The target is the carrier domain of AM-toxin synthetase AMT1 from Alternaria alternata: APDSVIARQLQGIWAQVLHVDPLAIGMDDSFFALGGDSIAAIRLVREARQTFSIGLTVADIFSFPSLGALAAIAKVIP

The starting design is a helical minibinder of 84 residues: DEEEKELLIKLVEFIKEQVKEKNRMKELKILVKSLVPLLKSVMGEEDAEDIEKLSKAAKRFFKGEDADEELAKALEKIIKRLKQ

Co-folded model of the target and the binder:
């Protein structure tokens, strides 16, 4: 289960862009193992910024591909 | 859209860097294979030849052939075109 507000927010976005049940996405699940690719990654980055003002890049997703790891480095844009 | 184009430029720049590092090749392959249709959706027909060169270079690269420089040059050409 997500252990932060950002992790819960990202869990919802992952579910949306990957077309999976948010409850099936654990903190240790990899974006790429769940079916993520460049198209889904771009959508994730745009949705995170537009909906929650969270600043991420596809490089961040590649470097920190688990839900928990990505949430840990994500920052709210001023 | 301009935001999507900017994000795509950053993605291609990042992929170019990762080709040099050759780490996490399975995930890199996923990114590159899905990059081709994404580029086709954003760029015009005048760029189709450059996108095809990228696709062919990527296939050689992930097969383990000596295509590092060919792939890097193809990615750089795409970056330059996206910035125009």
């Amino acid at each position: 289960a997500p252990d932060s507000v950002i992790a819960r927010q990202l869990q919802g976005i992952w579910a949306q862009v990957l077309h999976v049940d948010p409850l099936a996405i654990g903190m240790d699940d990899s974006f790429f193992a769940l079916g993520g690719d460049s198209i889904a990654a771009i959508r994730l980055v745009r949705e995170a910024r537009q909906t929650f003002s969270i600043g991420l890049t596809v490089a961040d997703i590649f470097s920190f591909p688990s839900l928990g790891a990505l949430a840990a480095i994500a920052k709210v844009i001023p | 859209d301009e935001e999507e184009k900017e994000l795509l430029i950053k993605l291609v720049e990042f992929i170019k860097e990762q080709v040099k590092e050759k780490n996490r090749m399975k995930e890199l392959k996923i990114l590159v294979k899905s990059l081709v249709p994404l580029l086709k959706s954003v760029m015009g027909e005048e760029d189709a030849e450059d996108i095809e060169k990228l696709s062919k270079a990527a296939k050689r690269f992930f097969k383990g052939e000596d295509a590092d420089e060919e792939l890097a040059k193809a990615l750089e050409k795409i970056i330059k075109r996206l910035k125009q």

The site on the target is a largely helical, hydrophobic surface with Phe32 and Phe62 at one end and the basic Arg46 and Arg49 at the other. The binder's first helix runs from target Arg46 past Val58 to Phe62, while its second covers the two target phenylalanines and the stretch from Asp37 to Ile39. All structures and binding effects here are inferred by computation, not observed. Each mutant is compared with the template, the best design so far, and residues belong to the binder unless assigned to the target.

Checked in silico, Leu7→Ile looks like an upgrade. The leucine, in the first helix, rests against target Val45 and Arg46; isoleucine keeps both and adds target Ile42. Nearby, Leu8 now reaches target Ile42, Leu11 meets target Ser38, and Glu4 settles against target Arg46. The β-branched side chain seems to seat the helix more snugly, and this mutant becomes the template.

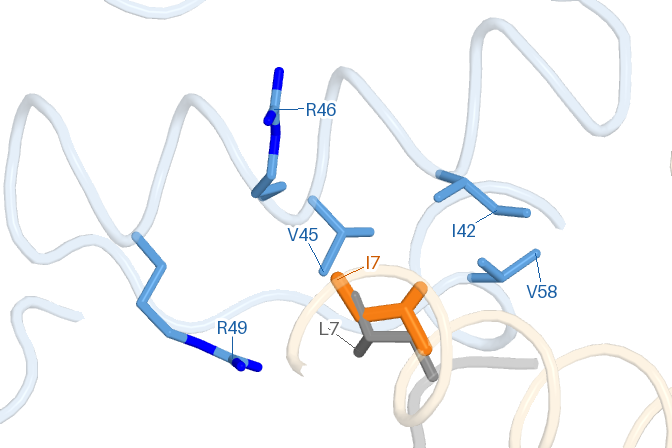
Leu7→Ile beside target Ile42, Val45 and Arg46, with the old side chain gray, the new one orange and target residues blue. The close-ups each come from a single predicted structure, whose polar contacts are dashed; the text follows the consensus of the predictions, so the two can differ.

According to the prediction, Glu3→Gln/Glu4→Gln/Ile30→Phe/Leu35→Phe binds far worse than the template. The neutral amides give up the salt bridges from Glu3 to target Arg49 and from Glu4 to target Arg46. In the second helix, residue 30 leaves target Phe32 for target Gly36. Both lost charge and altered packing may contribute.

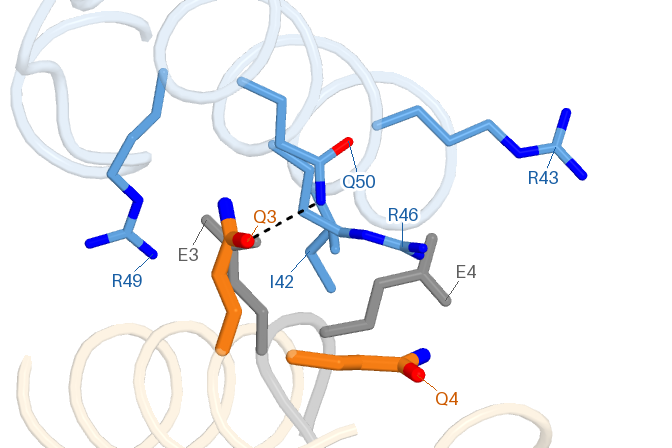
Glu3→Gln/Glu4→Gln near target Arg46, Arg49 and Gln50.

When introduced into the template, Glu4→Ala/Ile7→Tyr/Leu31→Ile/Leu38→Phe severely impairs predicted binding. Tyr7 hydrogen-bonds to target Arg49 but lets go of target Ile42, as does Leu8. Ala4 cannot pair with target Arg46, and Ile31 no longer nestles against target Ser38. A new contact between Phe38 and target Ile42 evidently does not compensate.

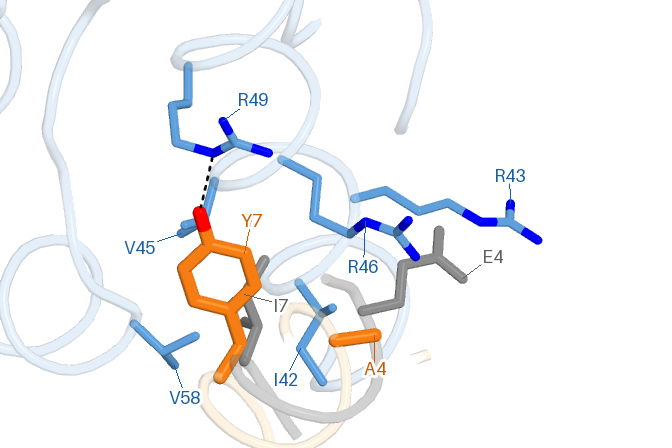
Ile7→Tyr/Glu4→Ala among target Ile42, Val45, Arg46 and Arg49.

In the model, Ile7→Glu renders the binder less sticky toward the target. Glutamate still touches target Val45 and finds a hydrogen bond to the backbone of target Val58, but loses target Ile42 and Arg46. Despite the arginines nearby, this position appears to need hydrophobic fit more than negative charge.

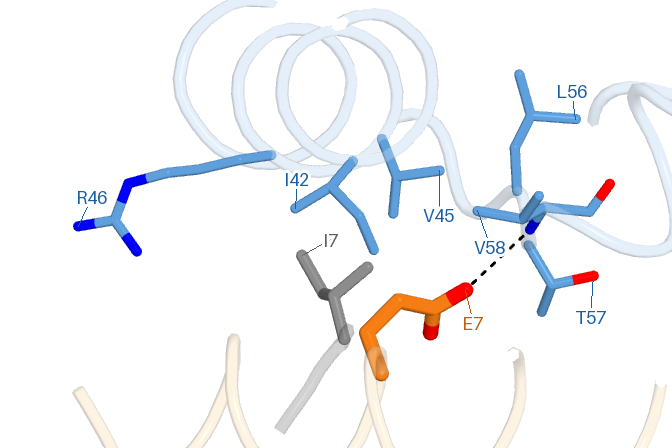
Ile7→Glu with target Ile42, Val45, Arg46 and Val58.

With Leu8→Trp/Leu11→Ile/Asn23→Asp/Leu38→Tyr, computed binding weakens sharply. Trp8 picks up target Ser38 as residue 11 releases it, Tyr38 loses the leucine's hold on target Ile39, and Ile7 parts from target Val45. The large aromatic rings may disturb a surface suited to aliphatic side chains, although no replacement is tested alone.

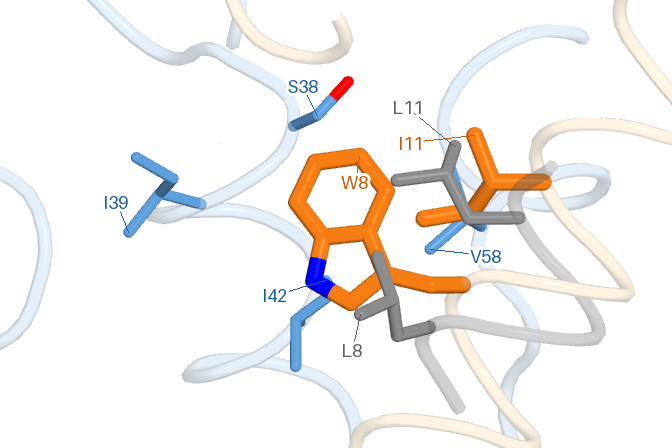
Leu11→Ile/Leu8→Trp facing target Ser38, Ile39, Ile42 and Val58.

In silico, Glu3→Gln/Glu4→Tyr/Glu27→Leu/Leu35→Glu looks like a major downgrade. The mutant cannot be placed reliably on the target, so its contacts are unknown. It lacks the glutamates that pair with target Arg49 and Arg46 and adds a charge near target Ser38, either of which could be costly.

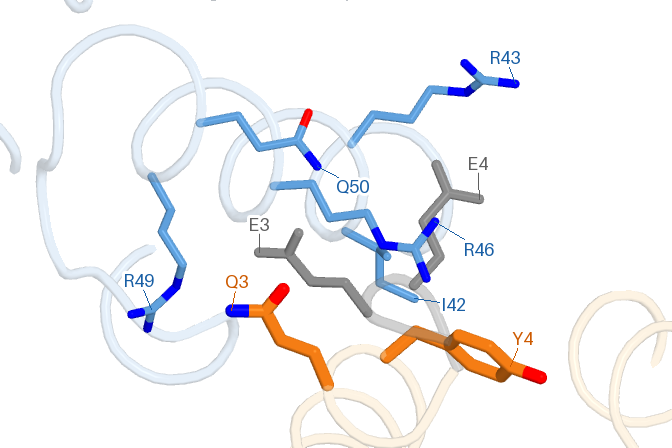
Glu4→Tyr/Glu3→Gln with target Ile42, Arg46, Arg49 and Gln50.

The Lys10→Glu mutant is predicted to bind much as the template does. Neither side chain makes a lasting contact with the target, which probably explains why the first helix tolerates this charge reversal. The template keeps its lysine.

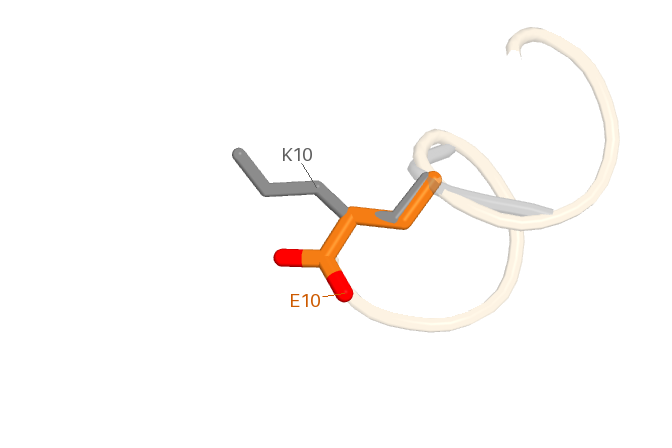
Lys10→Glu, with no target residue near enough to draw.

Introducing Leu8→Val/Arg24→His/Ser34→Arg/Leu35→Gly greatly impairs modelled binding, and no dependable binding mode emerges. In the template, the small Ser34 hydrogen-bonds to both the backbone and the side chain of target Ser38. Arginine would plausibly crowd that spot, while the adjacent glycine could loosen the second helix.

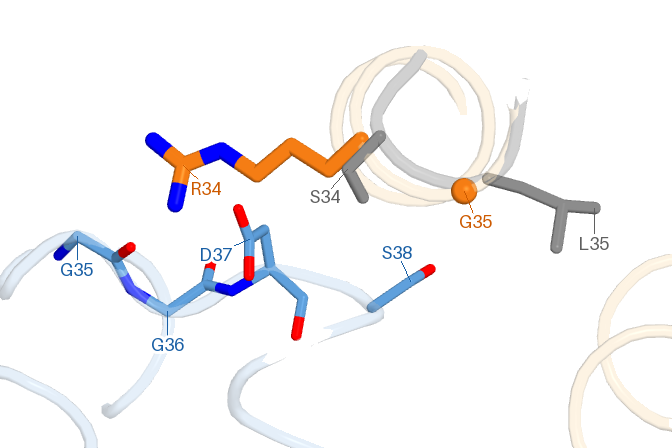
Ser34→Arg/Leu35→Gly laid onto the template's pose, beside target Gly36, Asp37 and Ser38.

In the calculation, Arg24→Gln/Ile30→Leu/Leu31→Glu/Ser34→Arg makes the binder far less sticky and leaves its position uncertain. Leu31 ordinarily lies against target Phe32, Ser38 and Phe62, a mostly aromatic setting where a carboxylate would be poorly solvated. The Ser34 hydroxyl is also gone again, and these effects cannot be separated.

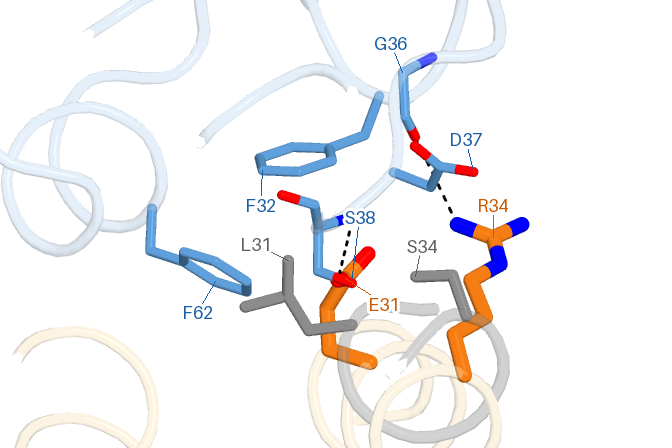
Leu31→Glu/Ser34→Arg with target Phe32, Asp37, Ser38 and Phe62.

With Glu3→Gln alone, predicted binding holds steady, and the template is unchanged. Glutamine keeps the hydrogen bond to target Gln50 while giving up the contact with target Arg46 and the salt bridge to target Arg49. That bridge thus seems dispensable, and this replacement by itself does not account for the large losses in the earlier mutants that carry it.

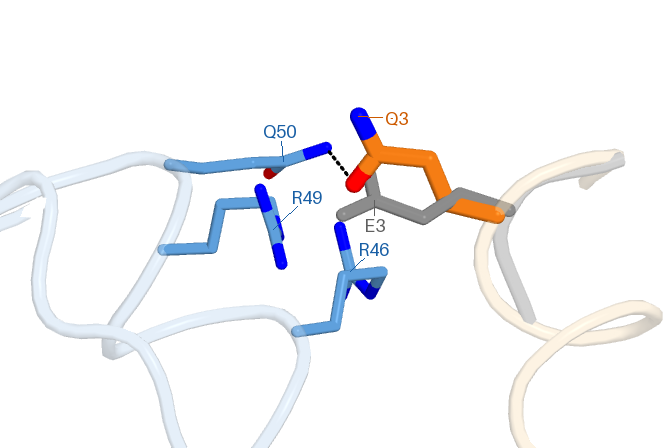
Glu3→Gln beside target Arg46, Arg49 and Gln50.

Checked computationally, Glu3→Gly/Arg24→Phe/Ile30→Lys/Ser34→Asn looks like a steep downgrade, with no trustworthy geometry for the complex. Lysine brings a charge where Ile30 touches target Phe32 and Asp37, and asparagine may not reproduce the serine's bonds to target Ser38. Ser34 is again implicated, but only in company.

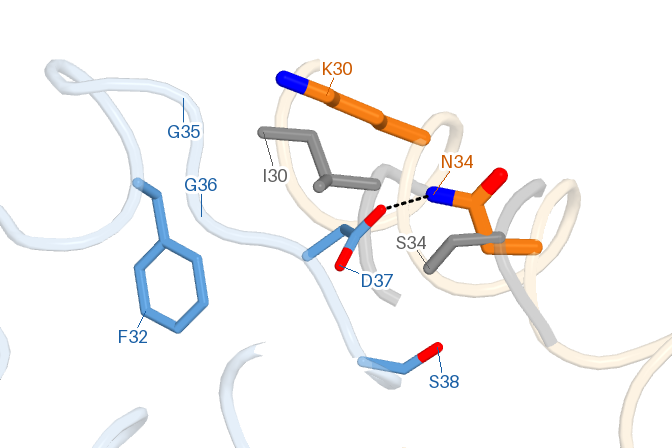
Ser34→Asn/Ile30→Lys near target Phe32, Asp37 and Ser38.

According to the prediction, Lys5→Leu/Arg24→Gln/Glu45→Pro/Glu76→Gln binds better than the template. Only residue 24, in the loop after the first helix, steadily touches the target, and glutamine does what arginine did: it lies against target Phe62 and hydrogen-bonds to its backbone. Elsewhere, Leu28 regains contact with that ring, and Glu3 now pairs with target Arg46. The contacts do not reveal which replacement is responsible, and all four pass into the new template.

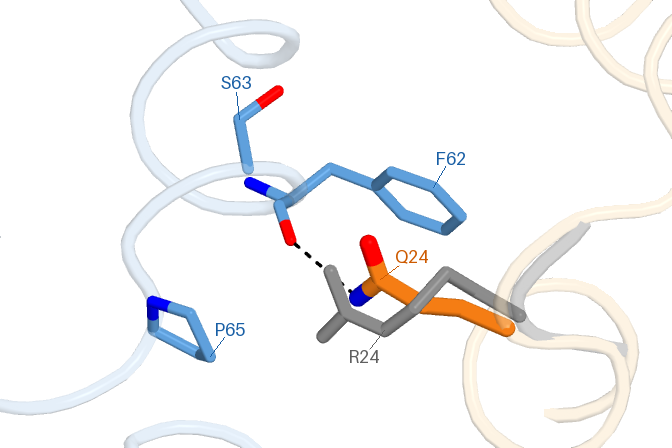
Arg24→Gln next to target Phe62, Ser63 and Pro65.

When introduced into this template, Asp1→Glu/Glu3→Leu/Glu27→Ala/Leu35→Gln strongly impairs computed binding. No reliable arrangement is found, so only the old contacts offer clues. Leucine cannot keep the salt bridge from Glu3 to target Arg46, and alanine removes most of a side chain that leans on target Phe32 and Phe62.

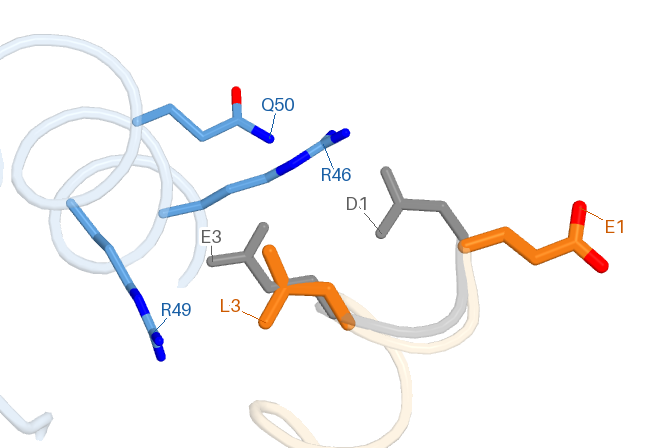
Glu3→Leu/Asp1→Glu laid onto the template's pose, near target Arg46, Arg49 and Gln50.

In the model, Asp1→Asn/Glu4→His/Phe14→Met/Glu27→Tyr leaves the binder about as sticky as before, and is not retained. Residues 1 and 4 lose their salt bridges to target Arg46, while Met14 takes over the phenylalanine's contacts with target Ala59 and Phe62. Tyr27 adds a hydrogen bond to target Ser30 and touches target Pro65. Gains and losses may cancel.

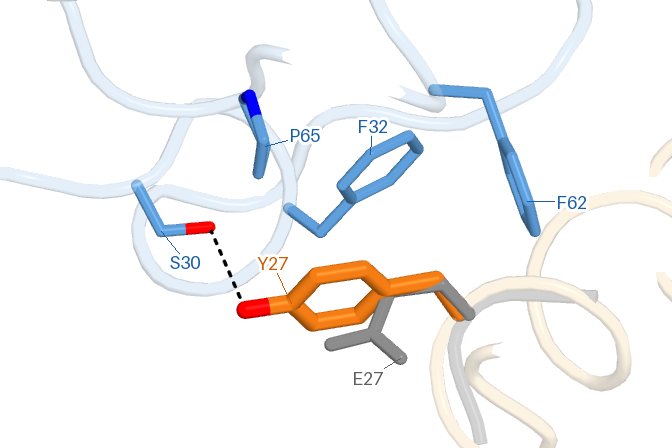
Glu27→Tyr among target Ser30, Phe32, Phe62 and Pro65.

With Asp1→Ser/Glu4→Asp/Ala58→Gly/Phe61→Tyr, expected binding holds steady, and the template stands. Ser1 and Glu3 disengage from target Arg46, but Asp4 preserves a salt bridge to it, suggesting that the acidic cluster has charge to spare. Residues 58 and 61, in the third helix, stay out of the interface.

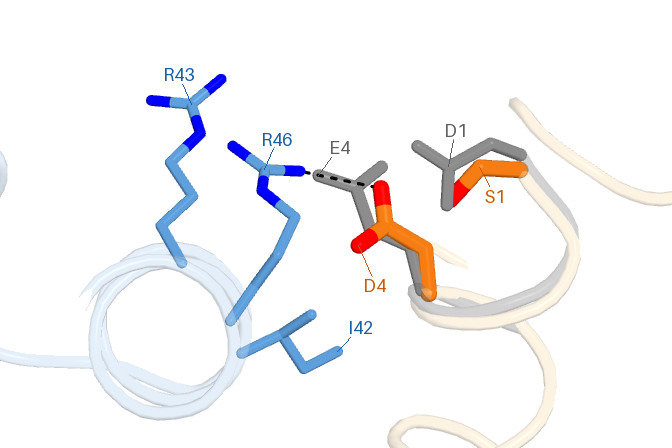
Glu4→Asp/Asp1→Ser near target Ile42, Arg43 and Arg46.

Checked in silico on the current template, Lys10→Glu again looks like a wash and is set aside. The lysine has no stable partner, and the glutamate only grazes target Val58. Glu3 loses its bridge to target Arg46 at no apparent cost.

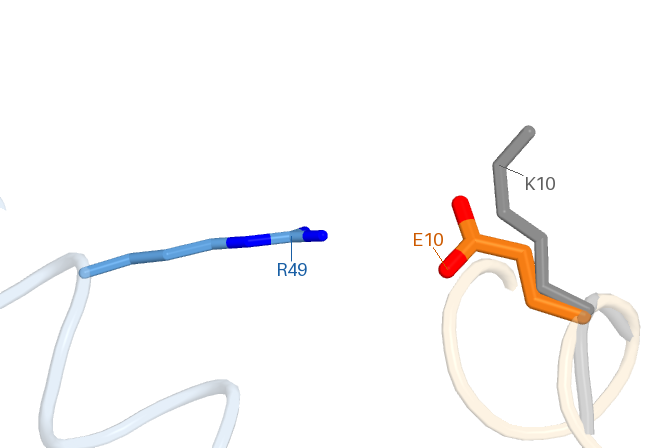
Lys10→Glu with target Arg49.

The single mutant Glu27→Tyr is predicted to bind worse than the template. Tyrosine keeps target Phe32 and Phe62 and adds target Pro65, but here forms no hydrogen bond to target Ser30. Gln24 also loses its bond to the backbone of target Phe62, and Glu3 its bridge to target Arg46. The extra ring contact may come at the expense of the neighboring loop's fit.

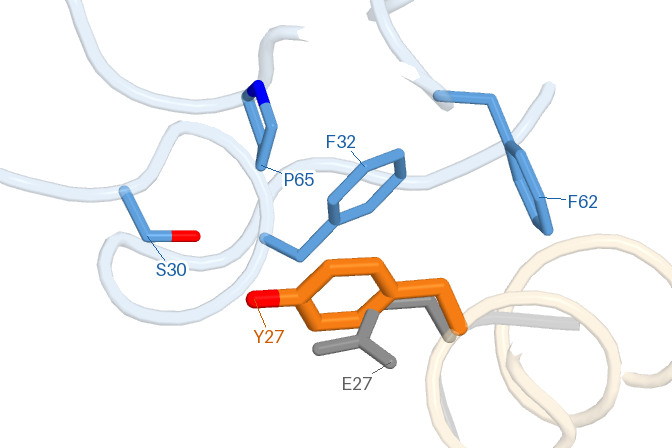
Glu27→Tyr with target Ser30, Phe32, Phe62 and Pro65.

Introducing Glu3→Met/Glu21→Lys/Gln24→Val/Glu27→Pro has little effect on modelled binding, so the template is kept. Met3 lies along target Arg46, Arg49 and Gln50 without the glutamate's polar bonds, and Pro27 still touches both target phenylalanines. Val24 and Gln18 withdraw from target Phe62, while residue 21 remains outside the interface. The contacts do not explain why these losses are tolerated.

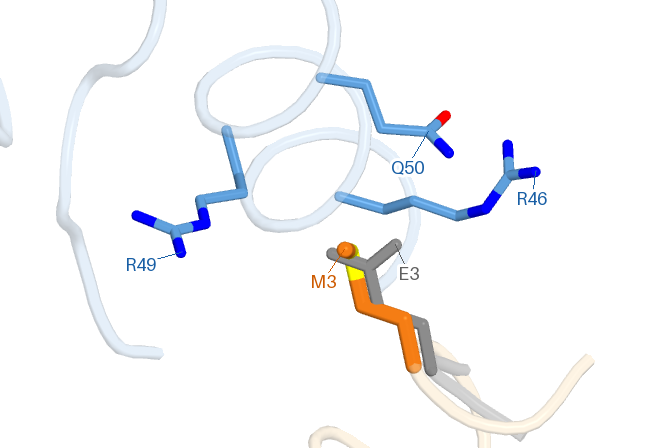
Glu3→Met alongside target Arg46, Arg49 and Gln50.

The best design overall carries Lys5→Leu/Leu7→Ile/Arg24→Gln/Glu45→Pro/Glu76→Gln, has a confidently modelled interface, and is predicted to bind better than the starting design: DEEELEILIKLVEFIKEQVKEKNQMKELKILVKSLVPLLKSVMGPEDAEDIEKLSKAAKRFFKGEDADEELAKALQKIIKRLKQ

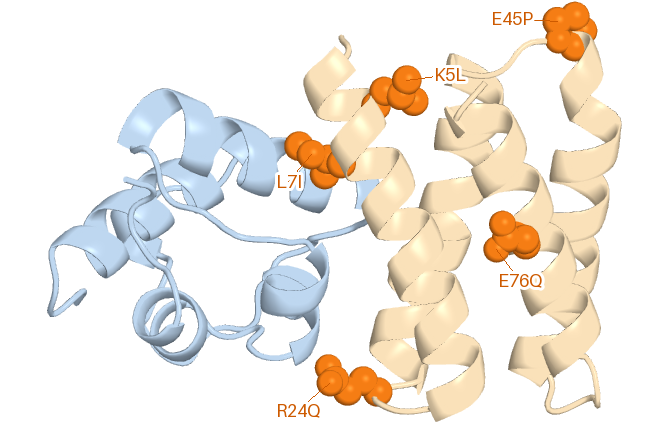
The final complex, with the target pale blue, the binder pale orange and side chains that differ from the start as orange spheres.

For this target, the predictions favor two helices with closely fitted hydrophobic faces. The clearest preference is at position 7, where isoleucine spans target Ile42, Val45 and Arg46 and outperforms both leucine and glutamate. Leu8, Leu11 and Leu38 extend that aliphatic surface over target Ile42, Val58 and Ile39. Phe14, Leu28 and Leu31 gather around target Phe62, Ile30 covers target Phe32, and the small Ser34 hydrogen-bonds to target Ser38. At the edges, the favored design offers acidic residues at positions 1, 3 and 4 to target Arg46, and Gln24 to the backbone of target Phe62, although each of these polar contacts can be spared in some setting.

The predictions argue against glutamate at 7 and against tyrosine alone at 27. More tentatively, because the evidence comes from combined replacements, they disfavor enlarging Ser34, replacing Ile30, Leu31 or Leu35, and putting large aromatic rings at 7, 8 or 38.